Side-chain substitutions in an antibody Fv against a PqqD family protein

The target was a PqqD family protein from Bacillaceae, possibly one domain of it: MFNKKKERNLLELVPLLANHVELQMKDGGKGVLIVQRANWAERFSIRFLKQPSFRTIQMDEYGTYALSQMKNDATVADLANAMSAHFGEDAEPVLPRLTKFIQILESQEWLVWKDE

The starting design was an antibody Fv with heavy and light variable domains: VH: EVKLQESGPSLVKPSQTLSLTCSVTGDSVTSDFWSWIRQFPGNRLEYMGFVLLGGYPYYNPSLKSRISITRDTSKNQYYLDLNSVTTEDTAVYYCANNFFDYWGQGTTVTVSS VL: DIELTQSPATLSVTPGNSVSISCRASQSLDPSLFDQNFFWYQQKSHESPRLLIKYASTLASGIPSRFSGSGSGTDFTLSINSVETEDLAVYFCQQDHKGLYTFGGGTKLEIK

The two are predicted to dock like this:
């Protein structure tokens, strides 16, 4: 039996950071993603290779702001509007840039969709 | 598994419109960015543009006056239309997803009178 | 537009030896997740390109660990440790700046 993926409009979906991911705000409108290491290979690296229990990913001001707006059940469309309102023309072209960023986070399993 | 397959004419006359179809299986055309890339004789790759959710396209500025990328969600396909072709548009045309980890096999298009 | 210049255009190597392929950007790139990303691809004869390295240094799924990427700013490198005969291909770098993608001219790796 084939599993058909349900058609979805990404602009209407609500993105959330995955449970093992946290945004930590820094000065200057930039932040850091803290990603917890949880699988057995990562646990091995922590124990035997002395790696920290988390990874840090530096974020620019655009990515930081977008992530900070992922509260209050904001859709991707809501985030795009917030980006345009906050950065003005510096955000353009906002839809291609933001949706690419969202898909990067999704592909890393750092982002999930509400009600999925 | 996601699969992409290009289809369309292999020969187009100068000044005409090149029209190609990409058929997507294993994923919905509405759930990702879907791109067109072409490869000229001599291996040079050129990104042409993409269509994102909602049908909004984004084009390489070098092609913006001639290119249209659209989709049909009911057929799970997306399309390339390139107007006013010349012999310099002779290339292998690929469809690909976001991040280009899934590519079609490519379709060779020759522009010749 | 950001131009990517690959060097060398052609490399010839004996299996078991290591090689490096250089890609230089016309503007400084610091891969971030939002605006600027850098990638490497392998294309074997009569095949479509295959993603090797994403985000300058992250190995793509299913790619052998003998491949690695490094670099920042204007200089990026793809390294192949202990080249195998199956690595005969053309290798391309690619950057993404605000959704505008450009590719390097390619490097042909020949196996002796």

The site combined a loop near the target's N-terminus, around E7 and R8, with a helical stretch from L95 to I104 and a neighboring patch around M59 and Y62. The heavy chain met the loop, the light chain covered the patch, and both touched the helix. Numbering runs sequentially along each chain; antibody residues are marked heavy or light, and all others belong to the target. All structures and binding effects described here were computed, not measured. Each mutant was built on, and compared with, the best design up to that point, called the working design.

The first mutant, heavy S28W in CDR-H1, was predicted to be advantageous. Serine had only grazed target E7, whereas tryptophan lay against F2 and E7 and hydrogen-bonded to the backbone of K5. A large ring with a hydrogen-bond donor probably suited this loop by reaching surface that serine could not. This mutant became the working design.

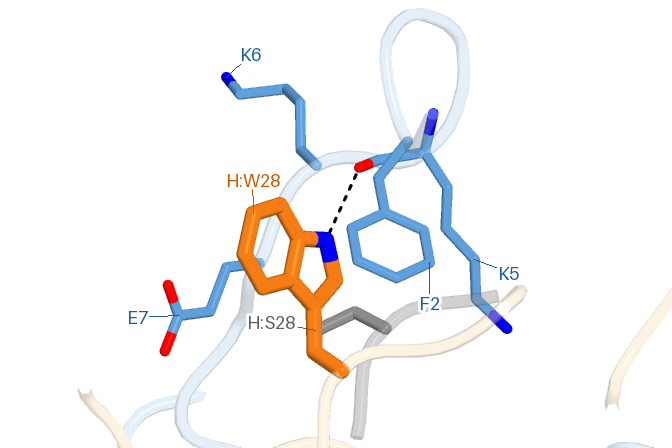
Heavy S28W near target F2, K5 and E7, with the old side chain gray, the new one orange and the target's residues blue. Dashes in these pictures mark polar contacts in a single prediction; the text follows the consensus of the predictions, so the two can differ.

Heavy Y56D with light K98R left predicted binding about the same. The CDR-H2 tyrosine had brushed target L95, and aspartate made no lasting contact. In CDR-L3, arginine added a hydrogen bond to Y62 but, like lysine, put a positive charge against R97. Neither substitution was kept.

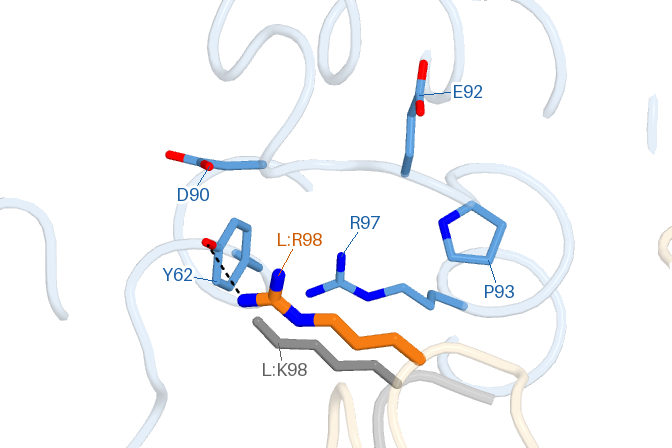
Light K98R near target Y62 and R97.

Heavy G26S with light S32L was expected to hurt. The CDR-H1 glycine had lightly touched target F2, and the CDR-L1 serine had hydrogen-bonded to D60, which a leucine side chain cannot do. The mutant could not be placed reliably on the target, however, so its contacts offered no explanation. The pair was dropped.

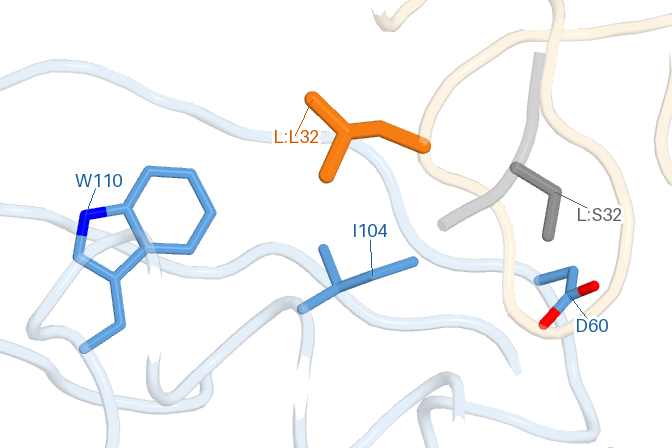
Light S32L with target D60, I104 and W110.

For heavy D27G with light D35Q, the predicted effect was negative. The heavy aspartate, in CDR-H1, had formed a salt bridge with target K5, and glycine lost touch with the target. The light aspartate, in CDR-L1, had paired with R97 while lying near the like charge of D60; glutamine rested on Y62 instead. Removing acids from a site rich in basic residues may have been costly, though the loss could not be assigned to either one. Both aspartates stayed.

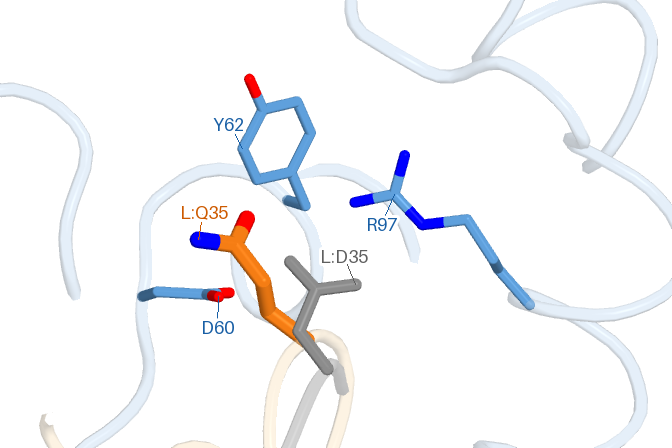
Light D35Q among target D60, Y62 and R97.

Predicted affinity fell with light L33V in CDR-L1. Leucine had nestled against target I57, F101 and W110. Valine kept F101 and met M59 but lost I57 and W110, suggesting that it was too short to fill this hydrophobic patch. Leucine was retained.

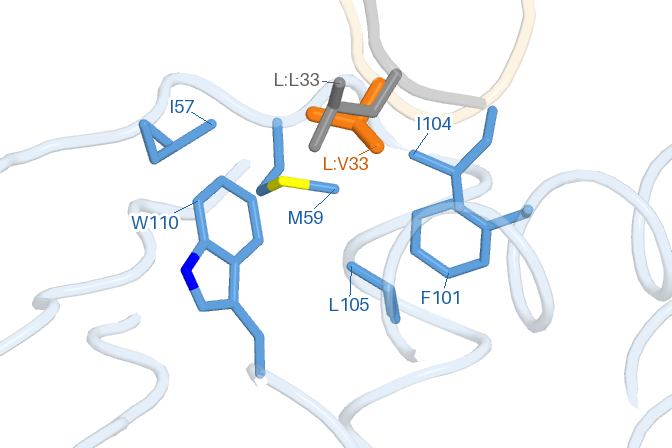
Light L33V beside target I57, M59, F101 and W110.

Heavy L52M with light D96E was predicted to be tolerated, with little change either way. In CDR-H2, methionine covered target L95 and P96 as leucine had, and in CDR-L3 glutamate only skimmed K100, as aspartate had. Similar chemistry gave similar contacts, and the working design stood.

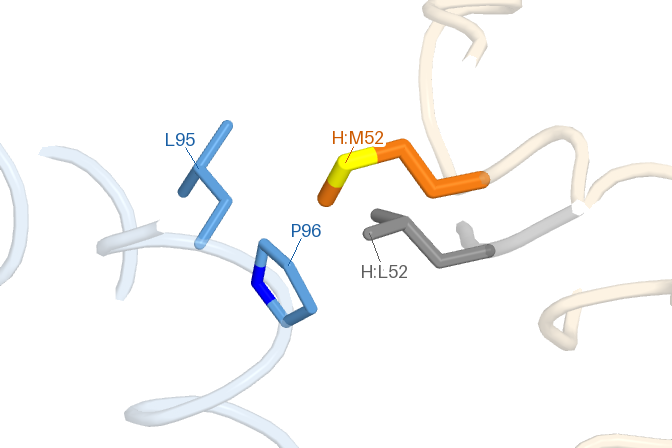
Heavy L52M next to target L95 and P96.

Predicted binding was stronger with heavy T30S and heavy L52F. Serine in CDR-H1 preserved threonine's hydrogen bond to target E7 while giving up its packing there. Phenylalanine kept L95 and P96 and extended to T99, and heavy S31 now leaned on R8. The broad ring plausibly covered more of the helix than leucine or methionine had, but its contribution was not separated from the serine's. Both substitutions were carried forward.

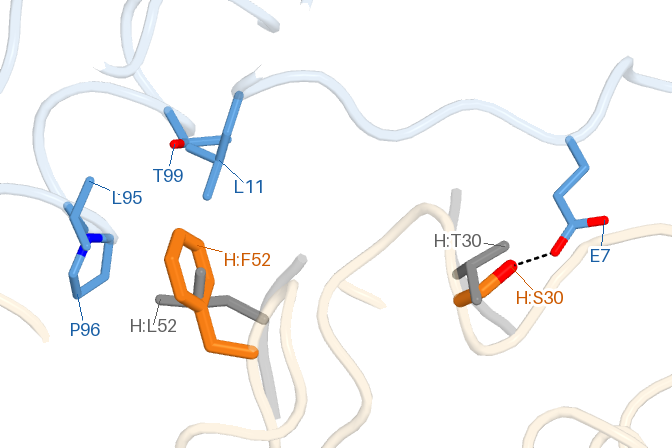
Heavy L52F and heavy T30S with target E7, L95, P96 and T99.

Light G99V, in CDR-L3, was expected to help. Glycine had made no persistent contact, while valine settled against target P96; heavy N98 also gained a hydrogen bond to K100. A compact nonpolar side chain probably matched the exposed proline ring well. Valine joined the working design.

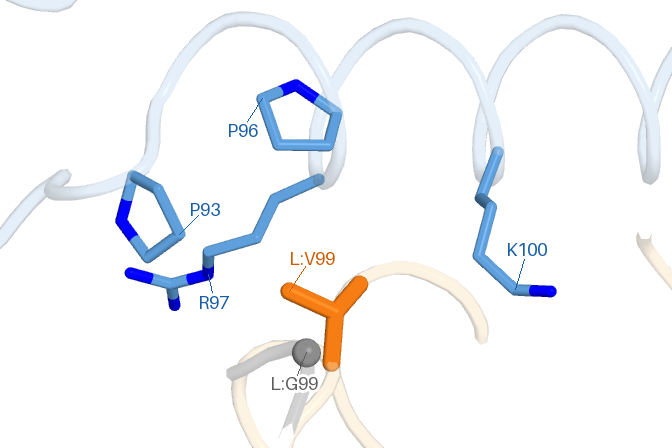
Light G99V near target P93, P96 and K100.

Light L33I made no appreciable difference to predicted affinity. Isoleucine touched target I57, F101, I104 and W110, just as leucine did in the working design, and heavy N98 traded its hydrogen bond to K100 for packing. Set beside the valine result, this suggested that size mattered more here than branching. The substitution was not adopted.

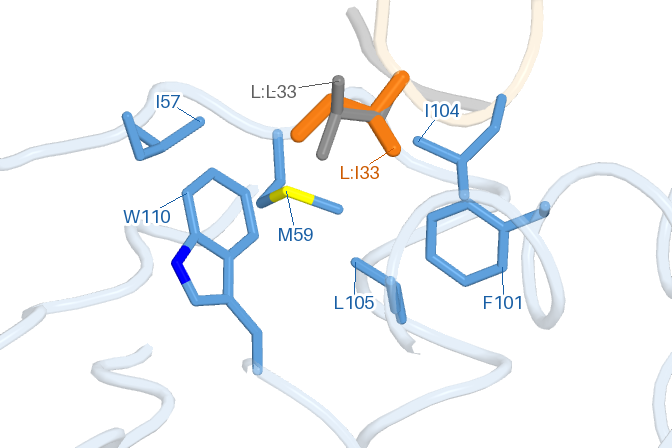
Light L33I beside target I57, F101, I104 and W110.

The predicted effect of light D35E was neutral. Glutamate gave up the salt bridge to target R97, lay against Y62 and made a backbone hydrogen bond with D60, close to that residue's like charge. The salt bridge thus seemed replaceable, so its loss alone might not explain the earlier glutamine-containing mutant. Aspartate remained.

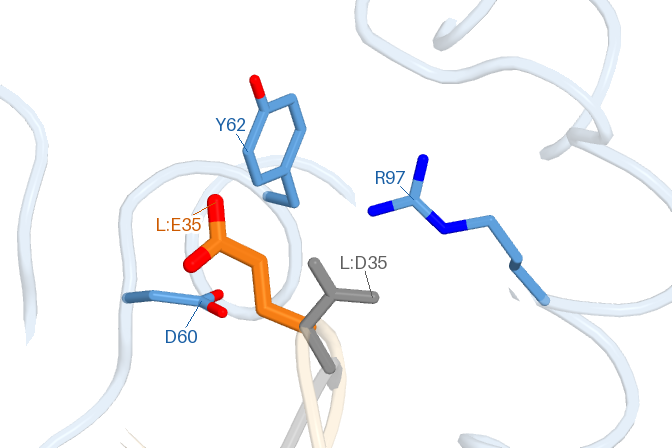
Light D35E among target D60, Y62 and R97.

With heavy F33I and heavy G54N, predicted affinity rose. In CDR-H1, phenylalanine had spanned target P96, T99 and K100, whereas isoleucine kept only P96. In CDR-H2, asparagine made glancing contact with L11 and L95, where glycine had held none, and heavy N98 lost its hydrogen bond to K100. These contacts did not account for the gain, and neither substitution could be credited alone. Both entered the working design.

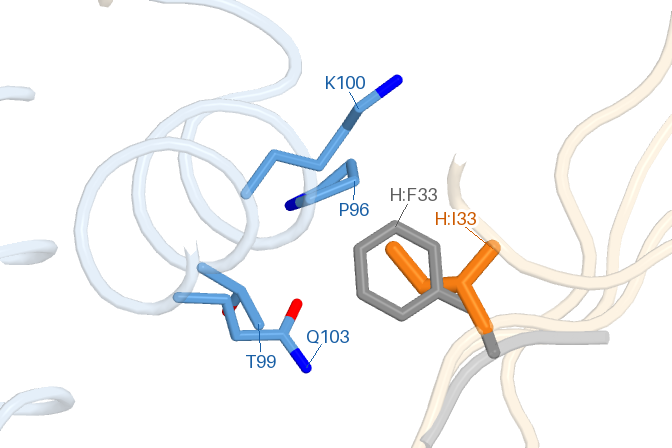
Heavy F33I near target P96, T99 and K100.

Heavy L53Y, in CDR-H2, was predicted to be damaging. Leucine had sat against target L10 and L11. Tyrosine kept L10, left L11, and reached T99 and Q103, hydrogen-bonding to the latter while heavy D32 lost its own bond to it. The new bond apparently just replaced an existing one, at the expense of a good fit between leucines. The mutant was set aside.

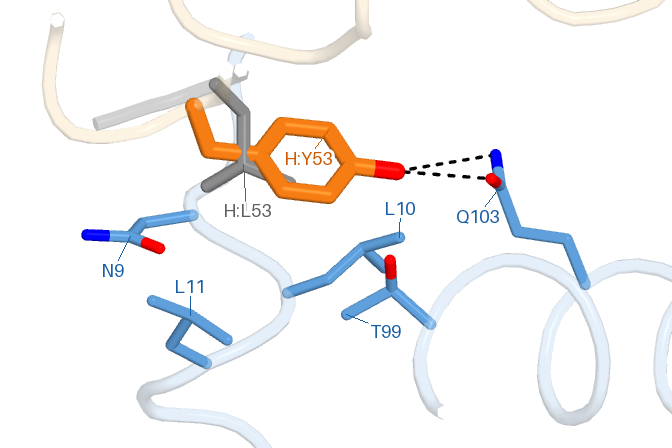
Heavy L53Y with target L10, L11, T99 and Q103.

Predicted binding was far weaker with heavy L53P and heavy Y58H, both in CDR-H2. Proline no longer engaged target L10 or L11, and histidine scarcely reached P96, where tyrosine had covered P93 and P96. Heavy I33 also came away from P96, and heavy F52 from L11. Proline may have distorted the loop while the smaller, more polar histidine covered less nonpolar surface, though their shares were unknown. Neither was kept.

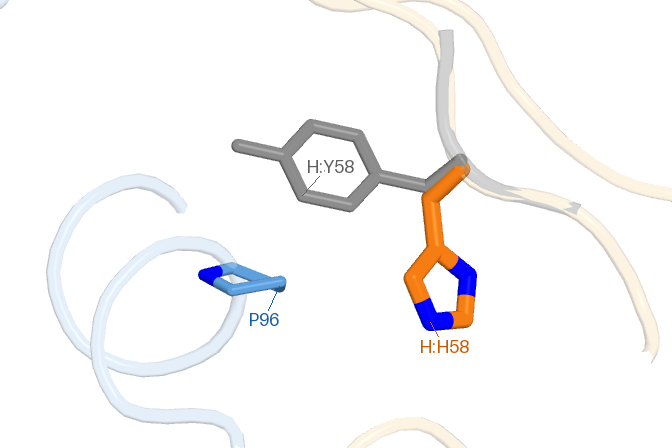
Heavy Y58H near target P96, with the old binder laid onto the new pose.

Heavy S31R with light V99S was expected to hurt binding. The CDR-H1 serine had rested on target R8 and hydrogen-bonded to its backbone. Arginine instead lay along K5 and E7 and bonded to the K6 backbone, bringing positive charge near K5 and R8. Light S99 hydrogen-bonded to K100 but abandoned valine's packing on P93 and P96, and heavy L53 shifted from L11 to T99. Charge repulsion and lost nonpolar contact were both plausible causes. The working design was unchanged.

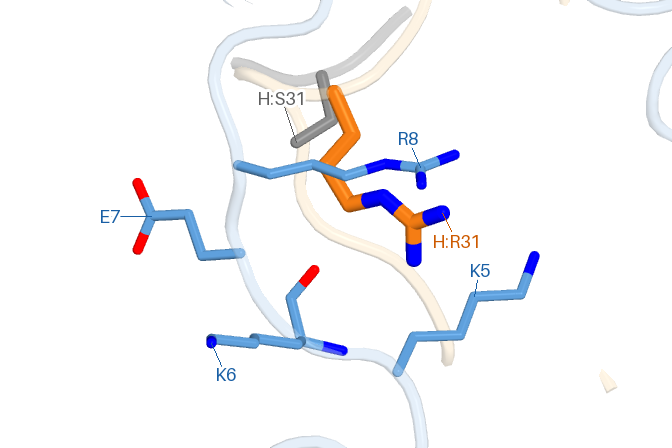
Heavy S31R beside target K5, K6, E7 and R8.

The best design overall carried heavy S28W, T30S, F33I, L52F and G54N with light G99V. Its predicted binding was far stronger than the starting design's, and its interface was modelled with confidence.

Its sequence was: VH: EVKLQESGPSLVKPSQTLSLTCSVTGDWVSSDIWSWIRQFPGNRLEYMGFVFLNGYPYYNPSLKSRISITRDTSKNQYYLDLNSVTTEDTAVYYCANNFFDYWGQGTTVTVSS VL: DIELTQSPATLSVTPGNSVSISCRASQSLDPSLFDQNFFWYQQKSHESPRLLIKYASTLASGIPSRFSGSGSGTDFTLSINSVETEDLAVYFCQQDHKVLYTFGGGTKLEIK

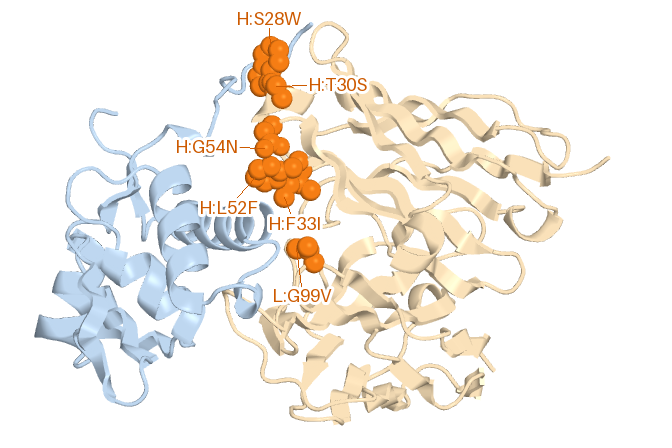
The whole final complex, with the target pale blue, the binder pale orange and side chains that differ from the start as orange spheres.

The predictions favored nonpolar coverage of target P93, L95 and P96, supplied by aromatics at heavy 50, 52 and 58, isoleucine at heavy 33 and valine at light 99. Target L10 and L11 suited leucine at heavy 53, and the patch around F101 suited leucine or isoleucine at light 33. Light F34, among Y62, M83, L98 and F101, and heavy F99, against K100, Q103 and I104, also carried the interface, though neither was varied. Along the N-terminal loop, the favored design used tryptophan at heavy 28, small hydroxyl side chains at heavy 30 and 31, and an acid at heavy 27 facing K5. It also kept light S32 bonded to D60 and an acid at light 35, where either aspartate or glutamate served.

The predictions argued against shortening light 33 or placing tyrosine at heavy 53. From paired substitutions, and so less surely, they also argued against proline at heavy 53, smaller polar residues over the target's prolines, positive charge near K5 and R8, and removing the acids at heavy 27 and light 35 together. An added hydrogen bond did not ensure a predicted gain, particularly when nonpolar packing was lost along the way.